The target is an RNA-binding S4 domain-containing protein from Alphaproteobacteria, and the binder is a nanobody.

Target sequence: MVADGREAQRLDAWLWCARLRKTRADCAKLVEAGVVRINRLPTDKPHARVRPGDVLTIAQGRGETGRIAVWRVVALAERRGPAAEAQALYEDLSGTG

Starting nanobody: QVQLQESGGGLVQPGGSLRLSCAASGSDADVFVMGWYRQVPGKERELVATIYEDGFTFFADSARGRFTISRGNAKNTVYLQMNNLKPEDTAVYYCWSLYDDGRIQNTWGQGTQVTVSS

Predicted starting complex, target first:
């Protein structure tokens, strides 16, 4: 429910539904590490609000090759569904080619 | 729309160095991320390094420690210094950027070939 009348969702919940990480807690930890930006501005708040049209920049370093995800938010998530449903939540602005 | 022009690619022996340059032009837009991806034929483009307007940098594991990234004086130019090059670094290197012209968008350069061979 959007309490202020605008469409928005918590960043950690949206990232979890988009399948960035296996659990919402892991998504929140990634945000708290300061590697996520909403529209150029870094945030460390898992409760930061995300809206359709926002661009998220996510710097990820793991045991595999590090990567940057650059996702335009297409829709807010109703649930964490299968991978195809998650991929429909965003437009990938990186990795084309 | 922002256009990117790469330069500095070429042929080098293993252990050698190359410096890639990329200049952004063609718009009054704010370019706030610049960086480099690379692509081996038949594979997806992969991140090499990026640099943000506030100085934050991010490197792929394969590049960390060997490559450095910096922005030029005008902030519309990015450099990738590649040291201790290995045959595995052979690829087409693409400049990439994010810019804001009222909406955040991305763009790619046309690519420059780096070949590391004996």

The site on the target combined positively charged Arg37, Arg40 and Arg72, a hydrophobic stretch around Ile68 and Val70, and loops near Gln60 and Ser94. Numbering runs sequentially along each chain, and every swap is on the binder. All structures and binding effects here are model predictions, not experimental findings.

## Mutant 1

With Leu98Ser + Arg103Pro + Ile104Ser + Asn106Asp, predicted affinity fell far below that of the starting design, the current lead. These CDR3 positions had touched the target's Val70, Arg72, Val55 and Leu93, respectively. No reliable pose emerged, though removing two hydrophobic side chains and stiffening the loop with proline may have contributed.

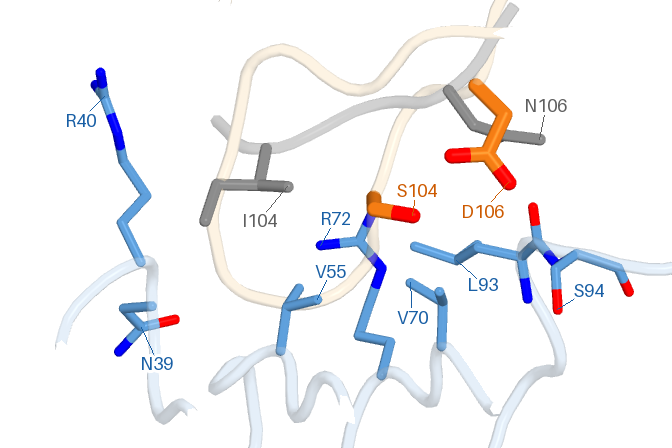
Ile104Ser and Asn106Asp overlaid on the earlier pose near Val55, Arg72 and Leu93, with old side chains gray, new ones orange and target residues blue. Dashes in these pictures mark polar contacts in a single prediction; only those that persist from model to model count as bonds in the text.

## Mutant 2

The binder bearing Tyr52Ser + Arg103Asp was predicted to stick far worse than the current lead. In CDR2, Tyr52 had rested against the target's Arg37, Thr57 and Ile68, a reach serine lacks. Aspartate at 103 removed a like-charge pairing with the target's Arg72, yet the model could not place the binder confidently.

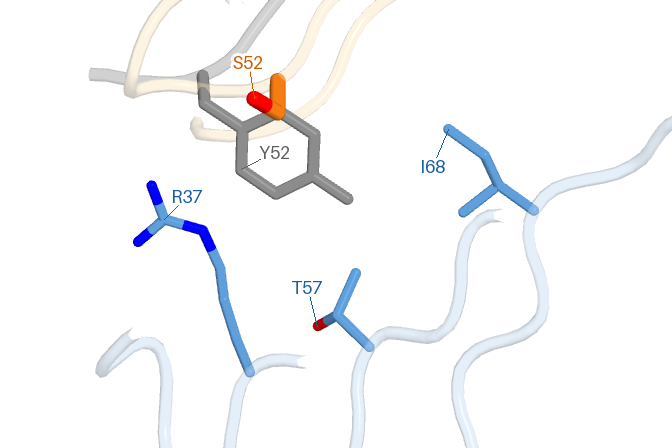
Tyr52Ser beside the target's Arg37, Thr57 and Ile68.

## Mutant 3

Introduced together, Tyr52His + Glu53Pro + Asp54Glu + Asp100Gly were a large setback for predicted binding. Binder Glu53 and Asp100 had formed salt bridges with the target's Arg40, and Asp54 with Arg37. Losing two acids could have hurt, but no dependable pose was available to check.

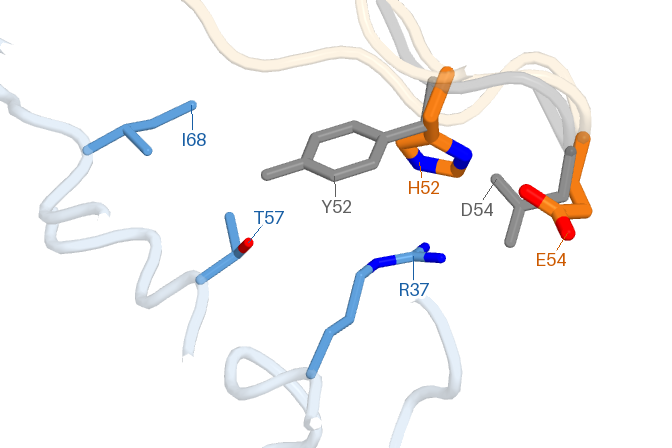
Tyr52His and Asp54Glu overlaid on the earlier pose near the target's Arg37, Thr57 and Ile68.

## Mutant 4

Against Phe58Asn + Asn106Arg, the current lead remained the better predicted binder. The CDR2 ring of Phe58 had spread across the target's Ala59 to Gly61 and Gly66 to Ile68, a surface that small, polar asparagine only grazed. Binder Arg106 moved its position's hydrogen bond from the target's Leu93 backbone to Ser94, and Trp96 lost the target's Val70.

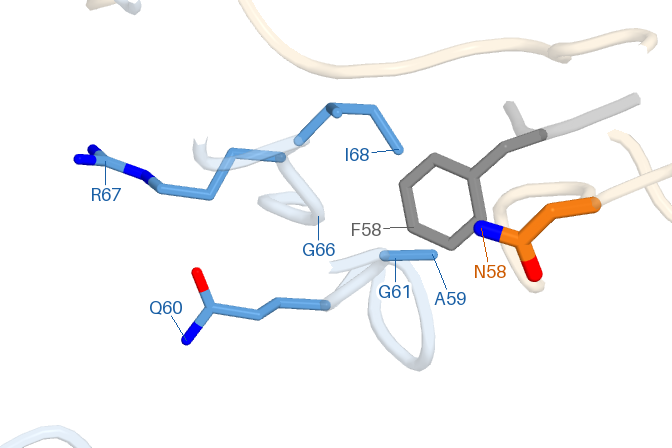
Phe58Asn among the target's Ala59, Gln60, Gly61 and Ile68.

## Mutant 5

Leu98Val + Asn106Val came out as probably tighter in the model and became the current lead. The shorter Val98 only brushed the target's Val70, but Val106 traded a hydrogen bond for packing against Val70, Leu93 and Ser94. Binder framework residue Tyr37 also gained a hydrogen bond to the target's Ile68 backbone. These additions plausibly outweighed the losses.

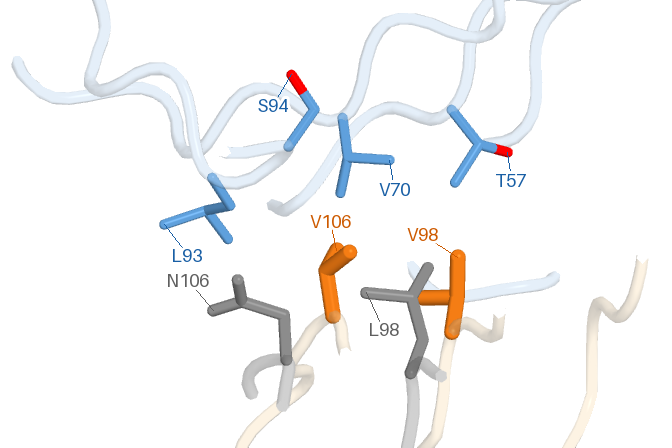
Asn106Val and Leu98Val near the target's Val70, Leu93 and Ser94.

## Mutant 6

The prediction for Asp54Gln + Trp96Met + Asp100Trp + Arg103Glu was a setback. The swaps at 54 and 100 gave up salt bridges to the target's Arg37 and Arg40, and binder Glu53 lost its bridge as the pose shifted. In CDR3, Met96 kept the target's Ile68 but lost Val70, while Glu103 found no lasting partner.

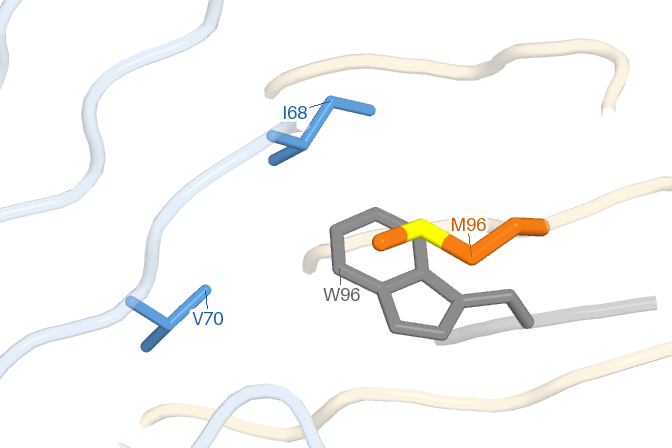
Trp96Met beside the target's Ile68 and Val70.

## Mutant 7

Phe58Trp + Asp100Asn lowered predicted affinity relative to the current lead. Tryptophan covered the target's Ala59 and Gln60 just as phenylalanine had, while neutral Asn100 lost the salt bridge to Arg40. Binder Ile104 also dropped its backbone hydrogen bond to the target's Arg72. The larger ring apparently offered little in return.

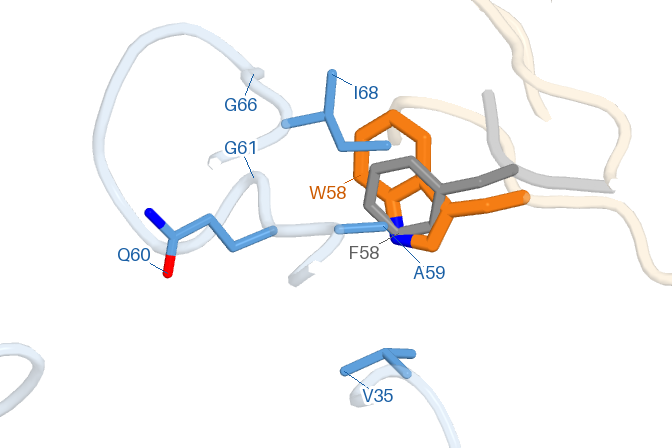
Phe58Trp near the target's Ala59, Gln60 and Gly61.

## Mutant 8

A binder carrying Phe58Met + Trp96Met + Arg103Trp + Ile104Val was expected to hold less well than the current lead. Met58 lost the target's Gln60, and Met96 left Ile68 and Val70, suggesting that flexible chains replaced these rings poorly. Trp103 leaned on the target's Arg72 and Val104 reached Leu93, but position 104's backbone bond to Arg72 disappeared.

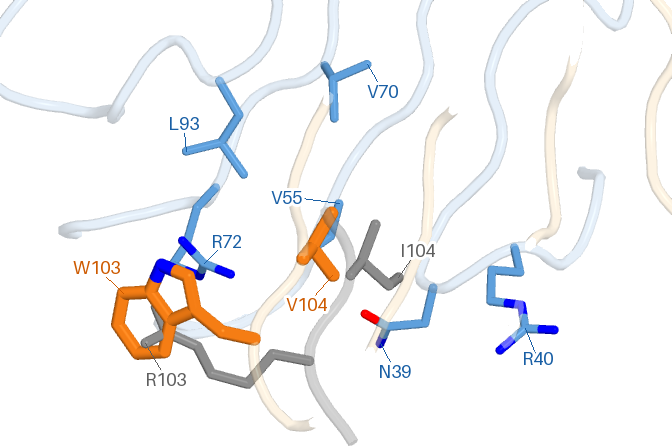
Ile104Val and Arg103Trp near the target's Val55, Arg72 and Leu93.

## Mutant 9

In this binder, Tyr52Thr + Phe58Ile set predicted binding back a long way. Short Thr52 no longer reached the target's Arg37, and the pose shifted, with Ile58 leaving Gln60 for Gly66 to Ile68. Framework residues Tyr37 and Leu47 lost their hold on the target's Ile68, so the disruption extended beyond CDR2.

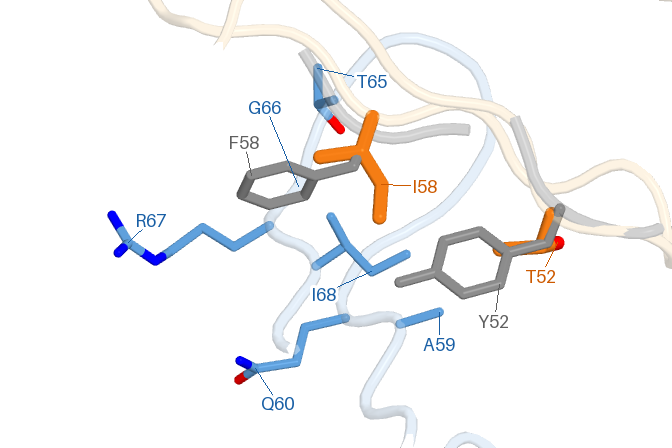
Phe58Ile and Tyr52Thr, with the old binder overlaid on the new pose, near the target's Ala59, Gly66 and Ile68.

## Mutant 10

The current lead was predicted to far outperform Phe56Gly + Phe58Asn. Asn58 kept the target's Ala59 but lost Gln60, and binder Asp100's bridge to Arg40 broke. Phe56 had only skimmed the target, so contacts hardly explain the size of the drop; glycine may have loosened CDR2.

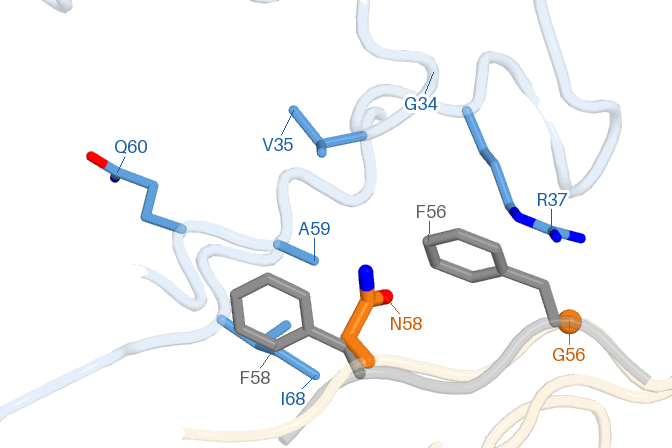
Phe58Asn and Phe56Gly near the target's Arg37, Ala59 and Gln60.

## Mutant 11

Glu53Tyr + Ile104Arg looked much looser than the current lead in the model, with no trustworthy pose. Glu53 had paired with the target's Arg40, and Ile104 had lain against Val55. Removing an acid and adding a base was probably a poor match for this arginine-rich surface.

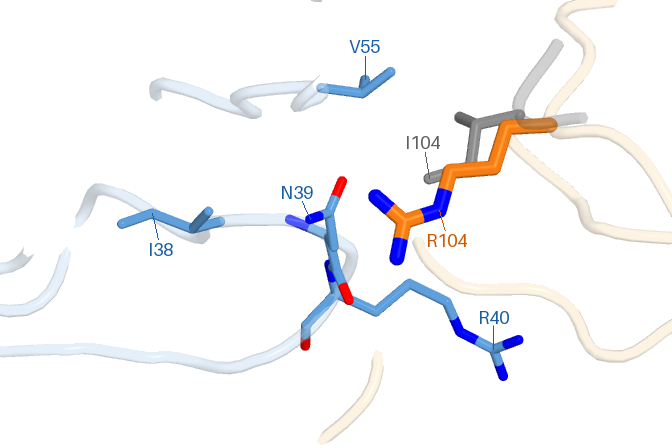
Ile104Arg overlaid on the earlier pose near the target's Asn39, Arg40 and Val55.

## Mutant 12

For Val33Leu + Tyr52Glu + Ile104Thr + Val106Ser, the computed result was an improvement, making it the current lead. In CDR1, the longer Leu33 reached the target's Ile68. Glu52 kept tyrosine's packing on the target's Arg37 and added a salt bridge.

Thr104 retained the target's Val55 and the backbone bond to Arg72 while gaining Leu93. Ser106 exchanged some packing for hydrogen bonds to the target's Leu93 and Ser94 backbone. No swap can be credited alone, but the set won despite losing binder Asp100's bridge to Arg40.

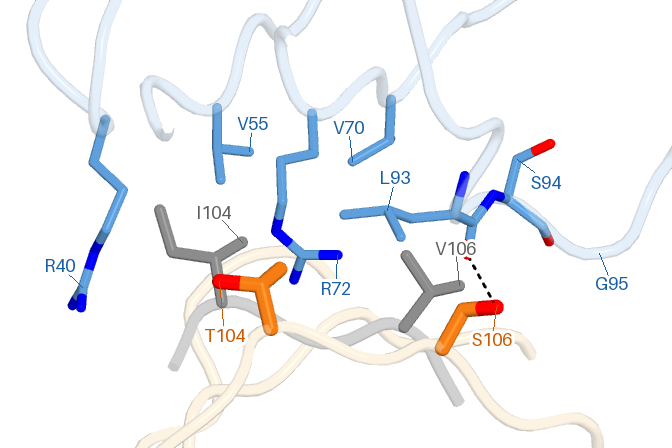
Ile104Thr and Val106Ser near the target's Val55, Arg72, Leu93 and Ser94.

## Mutant 13

Val98Leu + Gln105Arg raised predicted affinity and took over as the current lead. Restored Leu98 sat against the target's Val70, as valine had, and CDR3 position 105 made no steady contact before or after. The swaps' own contacts therefore don't explain the gain. Elsewhere, binder Tyr37 and Leu47 gained hydrogen bonds to the target's backbone at Ile68 and Gly66.

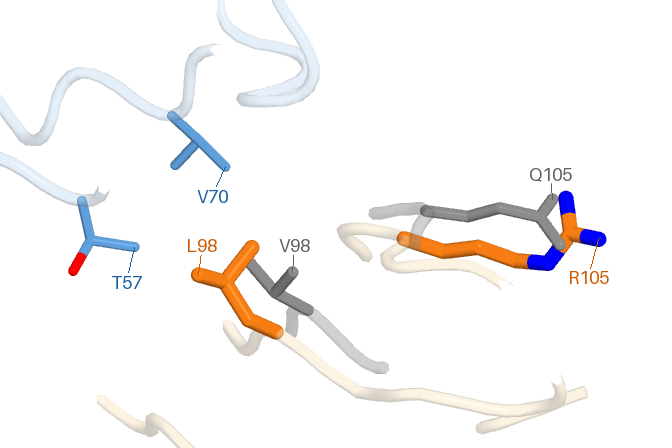
Val98Leu and Gln105Arg with the target's Thr57 and Val70.

## Mutant 14

With Phe32Glu + Phe56Val, the binder was modelled as sticking far worse than the current lead. In CDR1, Glu32 kept phenylalanine's contact with the target's Arg40 and added a salt bridge, while position 56 stayed peripheral. However, binder Tyr37 and Leu47 lost their hydrogen bonds to the target's backbone, which may have mattered more than another charge pair.

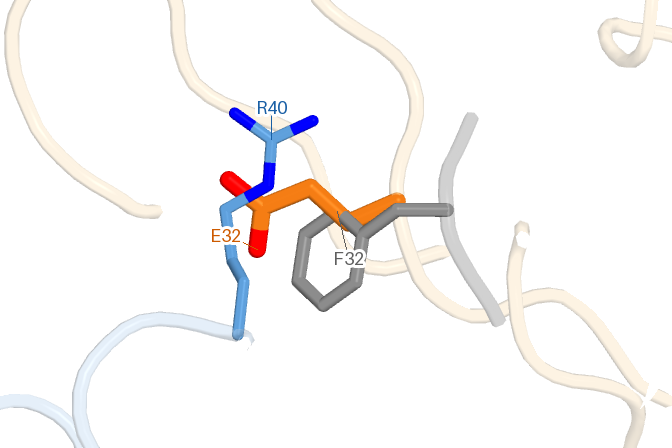
Phe32Glu beside the target's Arg40.

## Mutant 15

Adding Asp30Tyr + Glu52Tyr + Asp54Ala + Phe58Arg was a major setback for predicted binding. It removed the CDR1 acid paired with the target's Arg40, both acids paired with Arg37, and the ring lying along Ala59 to Arg62. The pose was uncertain, but lost charge complementarity is a likely cause.

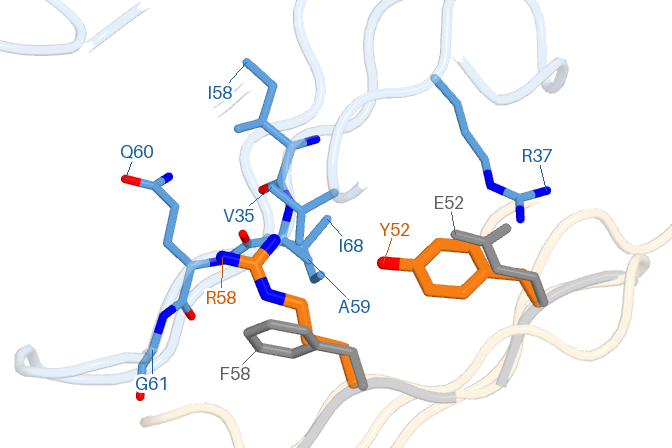
Phe58Arg and Glu52Tyr overlaid on the earlier pose near the target's Arg37, Ala59 and Gln60.

## Mutant 16

Asp30Tyr + Ser106Ile left the current lead as by far the better predicted binder, and gave no credible pose. Asp30 had bridged to the target's Arg40, and Ser106 had hydrogen-bonded to the backbone from Leu93 to Gly95. Isoleucine's side chain cannot make those bonds, but valine had been tolerated there, so the lost acid may share the blame.

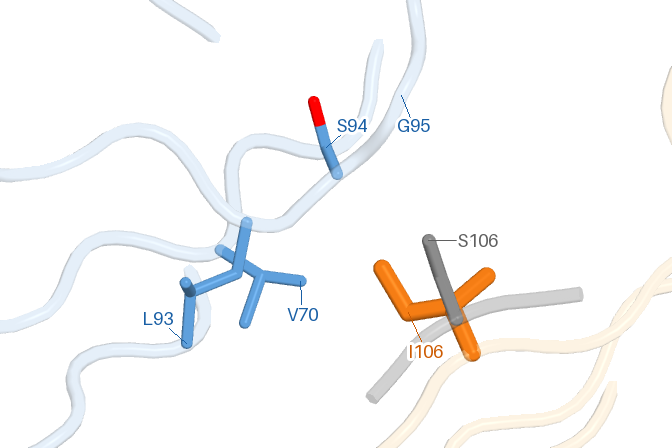
Ser106Ile near the target's Leu93, Ser94 and Gly95.

## What this target wants

The best design overall was mutant 13, with a confident modelled interface and far better predicted binding than the start. Its net swaps were Val33Leu + Tyr52Glu + Ile104Thr + Gln105Arg + Asn106Ser.

Final nanobody: QVQLQESGGGLVQPGGSLRLSCAASGSDADVFLMGWYRQVPGKERELVATIEEDGFTFFADSARGRFTISRGNAKNTVYLQMNNLKPEDTAVYYCWSLYDDGRTRSTWGQGTQVTVSS

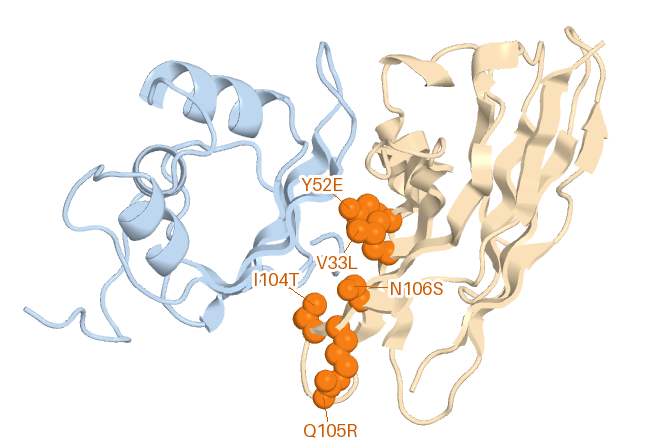
The final complex, with the target pale blue, the binder pale orange and side chains that differ from the start as orange spheres.

The predictions favored acids at binder positions 30 and 53 facing the target's Arg40, and at 52 and 54 facing Arg37. They also favored hydrophobic cover: Phe32 on the target's Arg40, Phe58 along Ala59 to Arg62, Trp96 over Ile68 and Val70, and Leu98 on Val70. In the best design, Thr104 met the target's Val55 and Leu93, while small, polar Ser106 and framework residues Tyr37 and Leu47 hydrogen-bonded to the target's backbone.

The predictions argued against stripping those acids, putting serine or threonine at 52, or replacing Phe56, Phe58 or Trp96. Removing Arg103's like-charge pairing never produced a predicted gain, and a new salt bridge did not guarantee one. Because every mutant combined swaps, these preferences remain inferences about individual positions.